Mutating an antibody Fv against an HTH cro/C1-type protein

The target was an HTH cro/C1-type domain-containing protein from Eubacteriales, possibly a single domain of it.

Target sequence: METLKHKPYMKLKGKMKENNIIANDLAHLLNISSTAVLQKINGQSDFFLSEATKIVNEYNWKYEIFLN

Starting Fv, numbered sequentially along each chain: VH: QVQLVQSGAEVKKPGASVKVSCKASGYTSTDALVSWVRQAPGQGIEWMGWILVDSGDTNYAQKVQGRVTMTTDRSTSTAYMDLRSLRSDDTAVYYCARGPFGDDDDGVFFGGMEVWGQGTTVTVSS VL: DVVMTQSPLSLPVTLGQPASISCRSSQSLLDSDGKTYLNWFQQRPGQSPRRLIYKVSNRDSGVPDRFSGSGSGTDFTLKISRVEAEDVGFYYCMQNAFVPFTFGGGTKVEIK

Folding the sequences together gives this model.
């Protein structure tokens, strides 16, 4: 029986929408599937720190986007 | 080698604040992550958060979110951890730990807590 | 949060004999970059922690080769091939694959 590991990353979703970034863009950046990206965003799994860092550095964002 | 020297012991009352400093000396890099942890008497180690030295970007443990502020002063190579609204269960030895952090490296993104300060005892009692 | 479970909690050992400490994580620490972010720390009595091992099996500079780390996924082991008196203290595993960084509960190594 699976439970969510965290609440969905709503600040990340907001930043993505503001900048016209979709799940497939992150999938390409992280070299994982779009399904895996959506699972990490929606709390079924989580980004590794390395993955979160790639996102923050690529878009010049702050780690606070992963706050719930 | 980098050495981390922390400020001295503090005795505080509930409701007060404490600010612990952590000065890096010797061979220092701006590509570093400073973690703060604490260890209550006879207990294990609890992570409180980290700060990136170069950008000042922070990440705090949920348990202390809202009560903690971590900062750096690059001119003095000093990191600070300010913990507010102290309670008796904040009594602990507070450590800073520094590790490499980089974005175009071999994938070592790291804060592995390579170098540690000597610890700062904070006692909170009424 | 990733829960790190160590065993045993207390490990009395005879000088010159091997010691083994287990650490288990509540989820895989194997990153998509192929690296596993699991570390081991030693805390001698009255001292601050010292990193021994990073990324499962890499010894830090100055750490004796009697210390070795192994494991994968969720199961990890620190071994001391021949325990010396200076090895007394607490040992902690820690993961930095996910935020928050989390430590195991510690294993006390003592000479019997």
């Amino acid at each position: 029986m699976e439970t969510l590991k965290h609440k969905p990353y709503m600040k990340l979703k907001g930043k993505m929408k503001e900048n016209n970034i979709i799940a497939n863009d992150l999938a390409h950046l992280l070299n994982i599937s779009s399904t895996a990206v959506l699972q990490k965003i929606n709390g079924q799994s989580d980004f590794f720190l390395s993955e979160a860092t790639k996102i923050v550095n690529e878009y010049n964002w702050k780690y606070e986007i992963f706050l719930n | 080698q980098v050495q981390l020297v922390q400020s001295g012991a503090e005795v505080k009352k509930p409701g007060a604040s404490v600010k612990v400093s952590c000065k890096a000396s010797g061979y220092t890099s701006t590509d570093a992550l400073v973690s703060w942890v604490r260890q209550a008497p006879g207990q294990g180690i609890e992570w409180m958060g980290w700060i990136l030295v170069d950008s000042g970007d922070t990440n705090y443990a949920q348990k202390v979110q809202g009560r903690v502020t971590m900062t750096t002063d690059r001119s003095t190579s000093t990191a600070y951890m300010d913990l507010r609204s102290l309670r008796s269960d904040d009594t602990a030895v507070y450590y800073c730990a520094r590790g490499p952090f980089g974005d175009d490296d071999d994938g070592v993104f790291f804060g592995g807590m390579e170098v540690w300060g000597q610890g700062t005892t904070v006692t909170v009692s009424s | 949060d990733v829960v790190m479970t160590q065993s045993p909690l207390s490990l009395p050992v005879t000088l010159g004999q091997p010691a083994s400490i287990s650490c288990r994580s509540s989820q895989s620490l194997l990153d998509s970059d192929g690296k596993t972010y699991l570390n081991w720390f030693q805390q001698r009595p009255g001292q601050s922690p010292r990193r021994l091992i990073y990324k499962v099996s890499n010894r830090d500079s100055g750490v004796p080769d009697r210390f070795s780390g192994s494991g994968s996924g969720t199961d990890f082991t620190l071994k001391i091939s021949r325990v010396e008196a200076e090895d007394v203290g607490f040992y902690y595993c820690m993961q930095n694959a996910f935020v928050p960084f989390t430590f195991g509960g510690g294993t006390k190594v003592e000479i019997k």

Every structure and binding effect described here was predicted by computer, not measured.

The first trial made VL L30Y and VL F98W, which lowered predicted affinity relative to the starting sequence, so that sequence remained the working design. In CDR-L3, tryptophan lay against the target's D46, F47 and F48 loop just as phenylalanine had. In CDR-L1, position 30 only grazed target F48 either way. These unchanged contacts did not explain the loss.

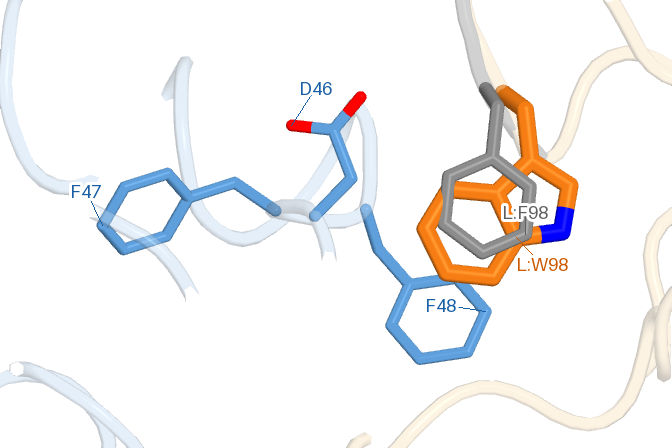
VL F98W beside target D46, F47 and F48, with the old side chain gray, the new one orange and target residues blue. The close-ups each come from a single predicted structure, whose polar contacts are dashed; only those that persist from model to model count as bonds in the text.

With VH D57N and VH V108I, the modelled complex appeared about as stable as the working design, and neither was kept. In CDR-H2, asparagine preserved the aspartate's packing against target K62 and Y63 and its hydrogen bond to the Y63 backbone, suggesting that these contacts needed no negative charge. The longer isoleucine in CDR-H3 reached target K54, without net benefit.

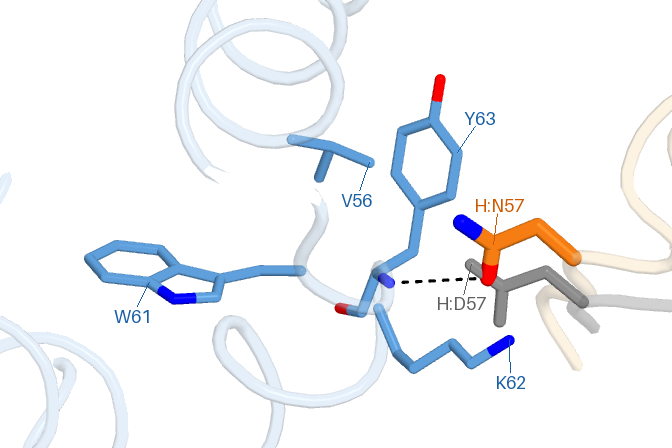
VH D57N with target V56, W61, K62 and Y63.

Once the binder acquired VL F98R and VL F101K, the complex was expected to be far less stable. These CDR-L3 phenylalanines had rested on the target's D46 to F48 loop and on its L49, respectively. The variant could not be placed reliably on the target, perhaps because long, positive side chains suited this largely hydrophobic patch poorly.

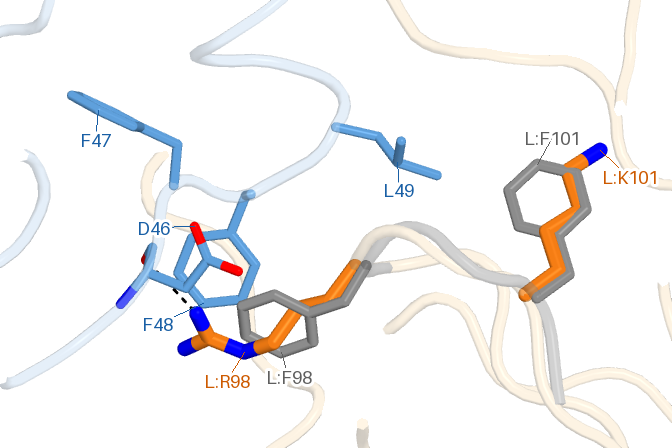
VL F98R and VL F101K with target D46, F47, F48 and L49.

Calculations indicated that VH F109H, VL S28R and VL D31F strongly disfavored complex formation. VL D31, in CDR-L1, had packed against target F48 and hydrogen-bonded to target S50, a bond that a phenylalanine side chain cannot make. VL S28 had only brushed F48, and VH F109 had no consistent contact. No dependable binding arrangement emerged, so the cause remained uncertain.

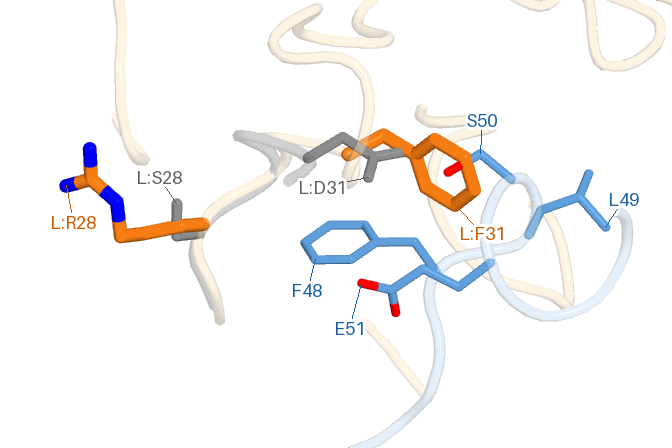
VL D31F and VL S28R laid onto the earlier design's pose, with target F48, L49, S50 and E51.

The predicted outcome of VH L52V, VH D103N and VL F98D was a large loss of target engagement, again without a trustworthy model. Aspartate at VL 98 would remove a ring from target F47 and F48 and put negative charge near target D46. Shortening VH L52, which had leaned on target Y63, could also have hurt. VH D103 had made no stable contact.

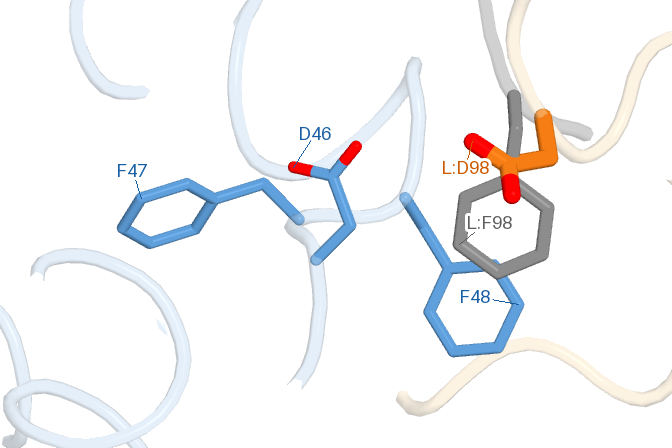
VL F98D with target D46, F47 and F48.

Against the working design, VH S55W, VH F109I and VL F98Q sharply lowered predicted affinity. The CDR-H2 tryptophan gained packing on target V56 and Y63, while VH 109 still had no regular partner. Glutamine at VL 98 kept target F48 but lost D46 and F47, suggesting that a flexible amide covered this loop less well than a flat ring.

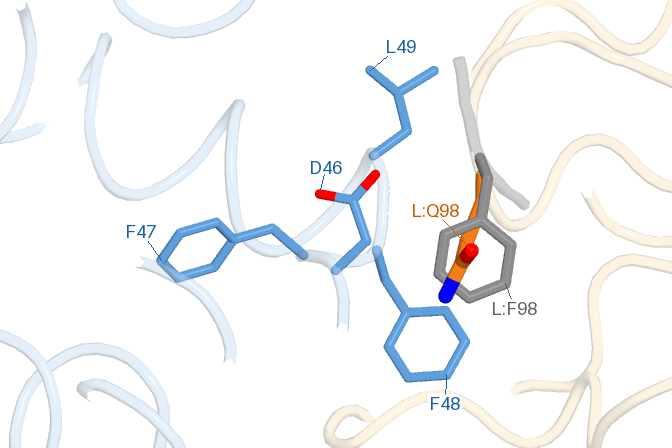
VL F98Q with target D46, F47, F48 and L49.

Carrying VH D103T, VL L30I and VL V99I, the computed complex appeared about as stable as before, and the working design stood. In CDR-L3, isoleucine met target L49 as valine had, exchanging one branched hydrophobic group for another. VL I30 still skimmed target F48, and VH T103 only just reached target N57.

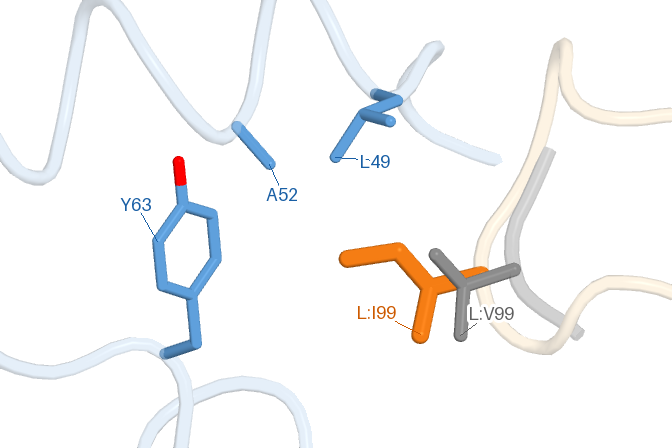
VL V99I with target L49, A52 and Y63.

With VH D57N, VH F110L and VL Y37W, the complex was predicted to be more stable, and this became the working design. In CDR-H3, leucine settled against L49 and S50 on the target's helix, where phenylalanine had found no lasting contact. VH N57 preserved the aspartate's contacts, VL W37 made no steady ones, and VL S32 lost its hydrogen bond to target E51. The leucine's fit was a plausible source of the gain, though it was not isolated.

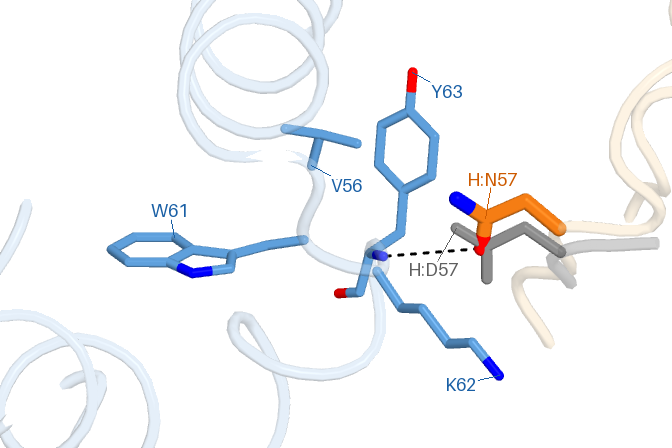
VH D57N with target V56, W61, K62 and Y63.

Calculations showed VL D31Y and VL F101L strongly disfavoring the complex. Tyrosine removed a negative charge near target E51, hydrogen-bonded to that residue and kept the packing on target F48, which VL W37 also reached. However, the bond to target S50 disappeared, and VL L101 scarcely met target L49. The aspartate's fit may have been worth more than relief from charge repulsion.

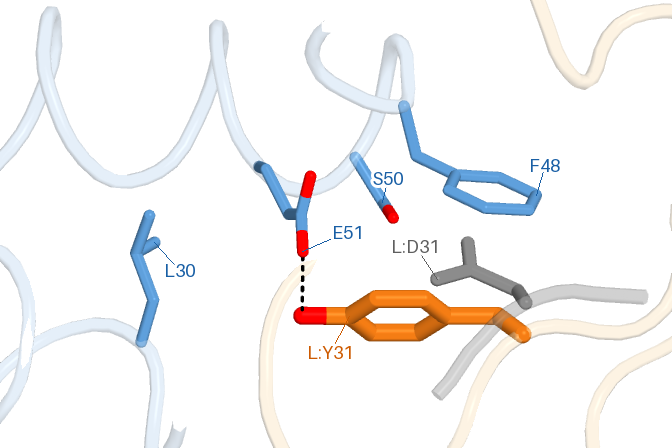
VL D31Y with target L30, F48, S50 and E51.

The computed result of VH D103S and VL A97Q was a loss of engagement. In CDR-L3, glutamine retained alanine's packing on target F48 and its backbone-to-backbone hydrogen bond with target L49. VH S103 grazed target N57, VH V108 gained target T53 and K54, and VL S32 recovered its bond to target E51. Nothing in these contacts accounted for the decline.

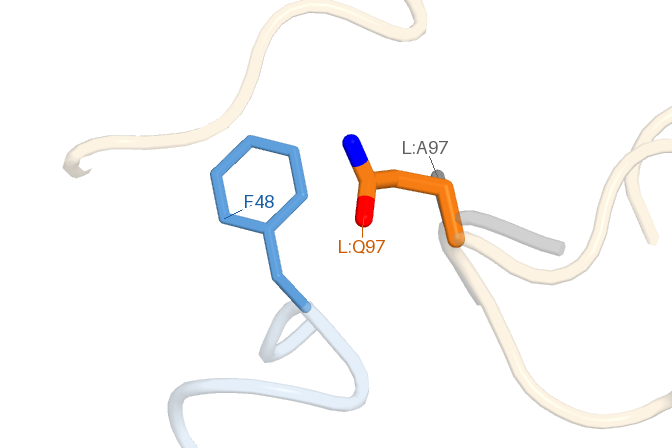
VL A97Q with target F48.

Relative to the working design, VH V108I and VL V99K raised predicted affinity, and both were carried forward. Lysine left target L49 to form a salt bridge with target D46 and a hydrogen bond with target Y9, while isoleucine newly packed on target S50. The binder also shifted: VH N57 exchanged target K62 and Y63 for E64 and L67, and VH F101 met Y63. Since V108I had brought no gain alongside D57N, the lysine's charge pairing was an attractive explanation, although the background and pose differed.

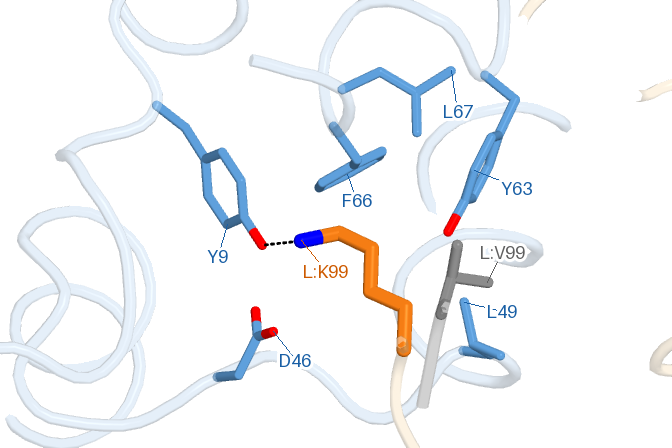
VL V99K with target Y9, D46, L49, Y63, F66 and L67.

Bearing VL A97V, VL F98K and VL F101Y, the complex appeared far less stable in the prediction, and no reliable pose was found. All lay in CDR-L3, where the original residues had covered target D46 to L49. Losing the ring at 98 was again a suspect, but a branched valine might also have crowded the backbone bond to L49.

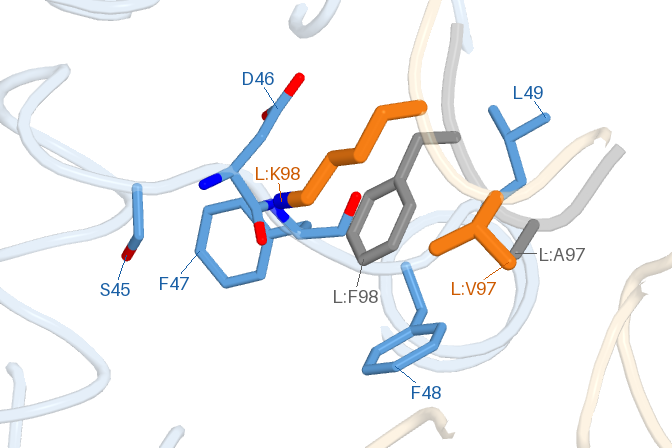
VL F98K and VL A97V laid onto the earlier design's pose, with target S45, D46, F47, F48 and L49.

Given VH F101Y, VL L30Y and VL D31L, the complex was expected to be much less stable, and its geometry was uncertain. VH F101, in CDR-H3, had rested against target Y63, and VL L30 at the edge of target F48. Leucine could not reproduce VL D31's hydrogen bond to target S50, which echoed the earlier losses involving that position.

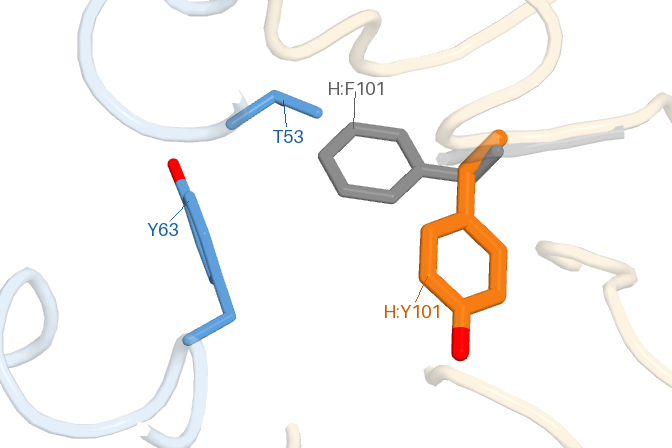
VH F101Y laid onto the earlier design's pose, with target T53 and Y63.

Calculations indicated that VL L30Y and VL F101E were roughly neutral toward complex formation, so neither was adopted. Tyrosine remained marginal to target F48, and glutamate still packed on target L49. VH N57 returned to target Y63, bonding to its backbone and that of target W61, while VH F101 left Y63. VL 101 apparently needed no ring, and the tolerance of L30Y here pointed tentatively to F98W as the first trial's liability.

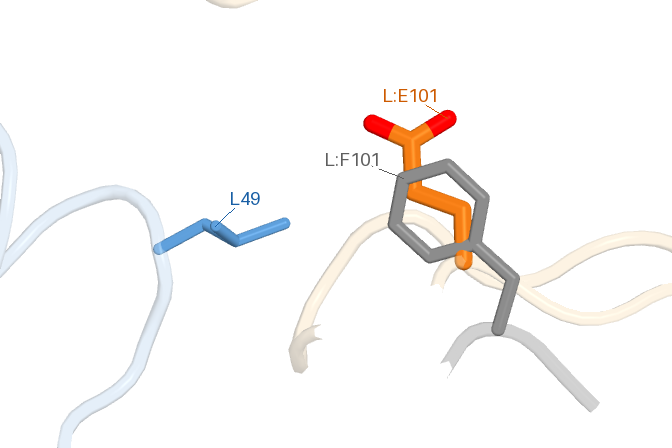
VL F101E with target L49.

For VH L110F, VH G111D and VL K99L, the predicted effect on engagement was a loss. VL L99 packed on target L49 but gave up the lysine's bonds to target D46 and Y9. VH F110 kept L49 but lost target S50, VH D111 found no steady partner, and VH N57 moved back to target K62 and Y63. The result fit a preference for lysine and leucine without separating their contributions.

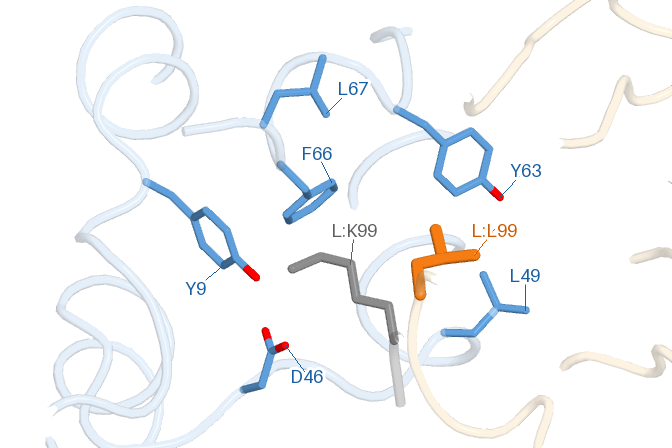
VL K99L with target Y9, D46, L49, Y63, F66 and L67.

Compared with the working design, VH V34S and VL F101V raised predicted affinity, making a new working design. VH 34, in CDR-H1, had no stable target contact before or after, and the small valine barely reached target L49. The pose shifted, however: VH W50 in CDR-H2 gained packing on L49 and a hydrogen bond to target Y63. VH N57 left target E64 and L67 and bonded to the target's W61 backbone. The benefit was probably indirect, arising from this reseating.

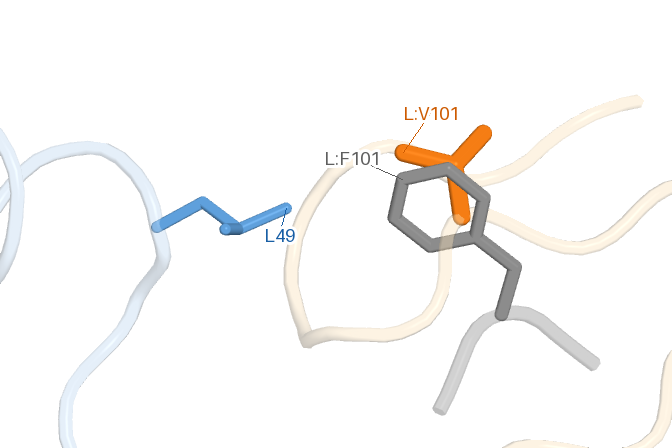
VL F101V with target L49.

With VH D103G, VL D31E and VL A97T, the modelled complex appeared far less stable. Glutamate kept target F48 and the bond to target S50, threonine kept alanine's contacts, and glycine lost only a light touch on target K54. Elsewhere, VH W50 lost its packing on target Y63, and VL F98 on target F47. Larger side chains at VL 31 and 97 may have displaced the binder, so a bond to S50 did not seem sufficient by itself.

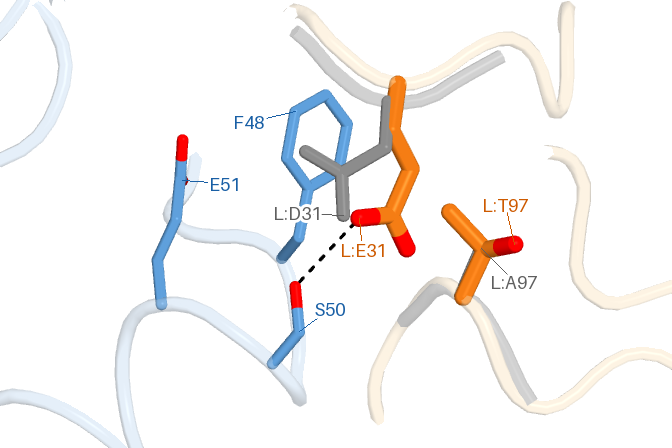
VL D31E and VL A97T with target F48, S50 and E51.

After VH N59E and VH I108V, the complex was predicted to be less stable, and the working design was retained. Isoleucine had spanned target S50, T53 and K54, whereas valine merely brushed T53. In CDR-H2, glutamate met target L67 instead of Y63. The binder shifted, costing VH W50 its hold on Y63 and VH N57 its bond to target W61. New interactions, including a salt bridge from VL D33 to target K54, apparently did not compensate.

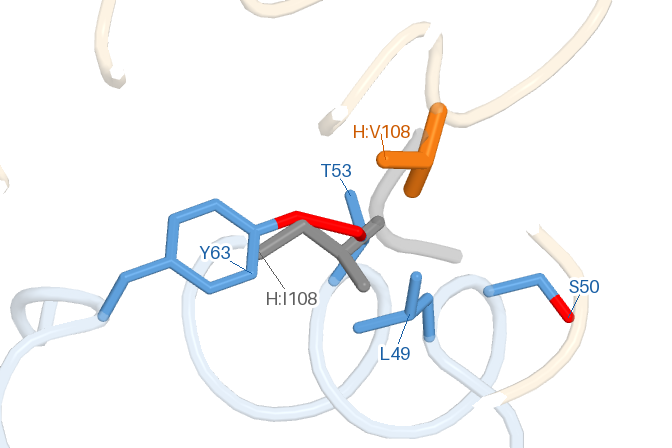
VH I108V with target L49, S50, T53 and Y63, the old binder laid onto the new pose.

The best design combined VH V34S, D57N, V108I and F110L with VL Y37W, V99K and F101V. It was predicted to bind far better than the starting Fv, through a confidently modelled interface.

Final sequence: VH: QVQLVQSGAEVKKPGASVKVSCKASGYTSTDALSSWVRQAPGQGIEWMGWILVDSGNTNYAQKVQGRVTMTTDRSTSTAYMDLRSLRSDDTAVYYCARGPFGDDDDGIFLGGMEVWGQGTTVTVSS VL: DVVMTQSPLSLPVTLGQPASISCRSSQSLLDSDGKTWLNWFQQRPGQSPRRLIYKVSNRDSGVPDRFSGSGSGTDFTLKISRVEAEDVGFYYCMQNAFKPVTFGGGTKVEIK

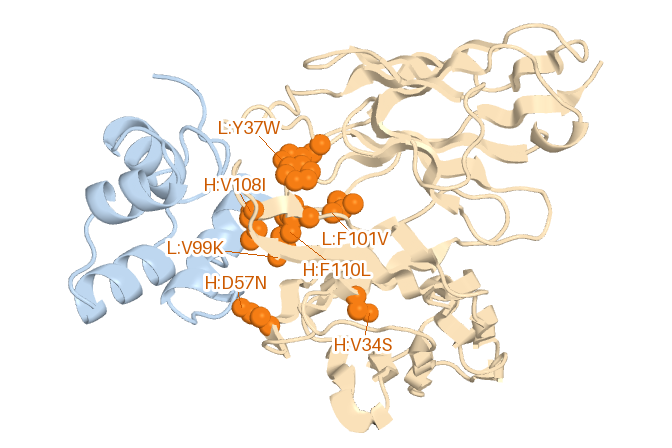
The whole final complex, with the target pale blue, the binder pale orange and side chains that differ from the start as orange spheres.

Although no mutation was tested alone, the predictions favored close coverage of target F47 to S50. That meant phenylalanine at VL 98, a small alanine at VL 97 with its backbone bonded to target L49, and a short aspartate at VL 31 bonded to target S50, despite nearby E51. Every variant replacing one of these fared worse. Lysine was favored at VL 99, though in the final model it packed on L49 without its earlier salt bridge. VL 101 accepted a small valine, and VL W37 rested on S50.

On the heavy chain, the predictions favored aliphatic side chains along the target's helix: VH L110 on L49 and S50, and VH I108 on S50, T53 and K54, with VH F101 also on T53. Target Y63 was held by packing from VH W50, L52, N57 and N59, with hydrogen bonds from the tryptophan and VH N57. The changes to avoid were polar or charged replacements at VL 98, extra bulk at VL 31 or 97, and shifts that left target Y63 without its heavy-chain packing.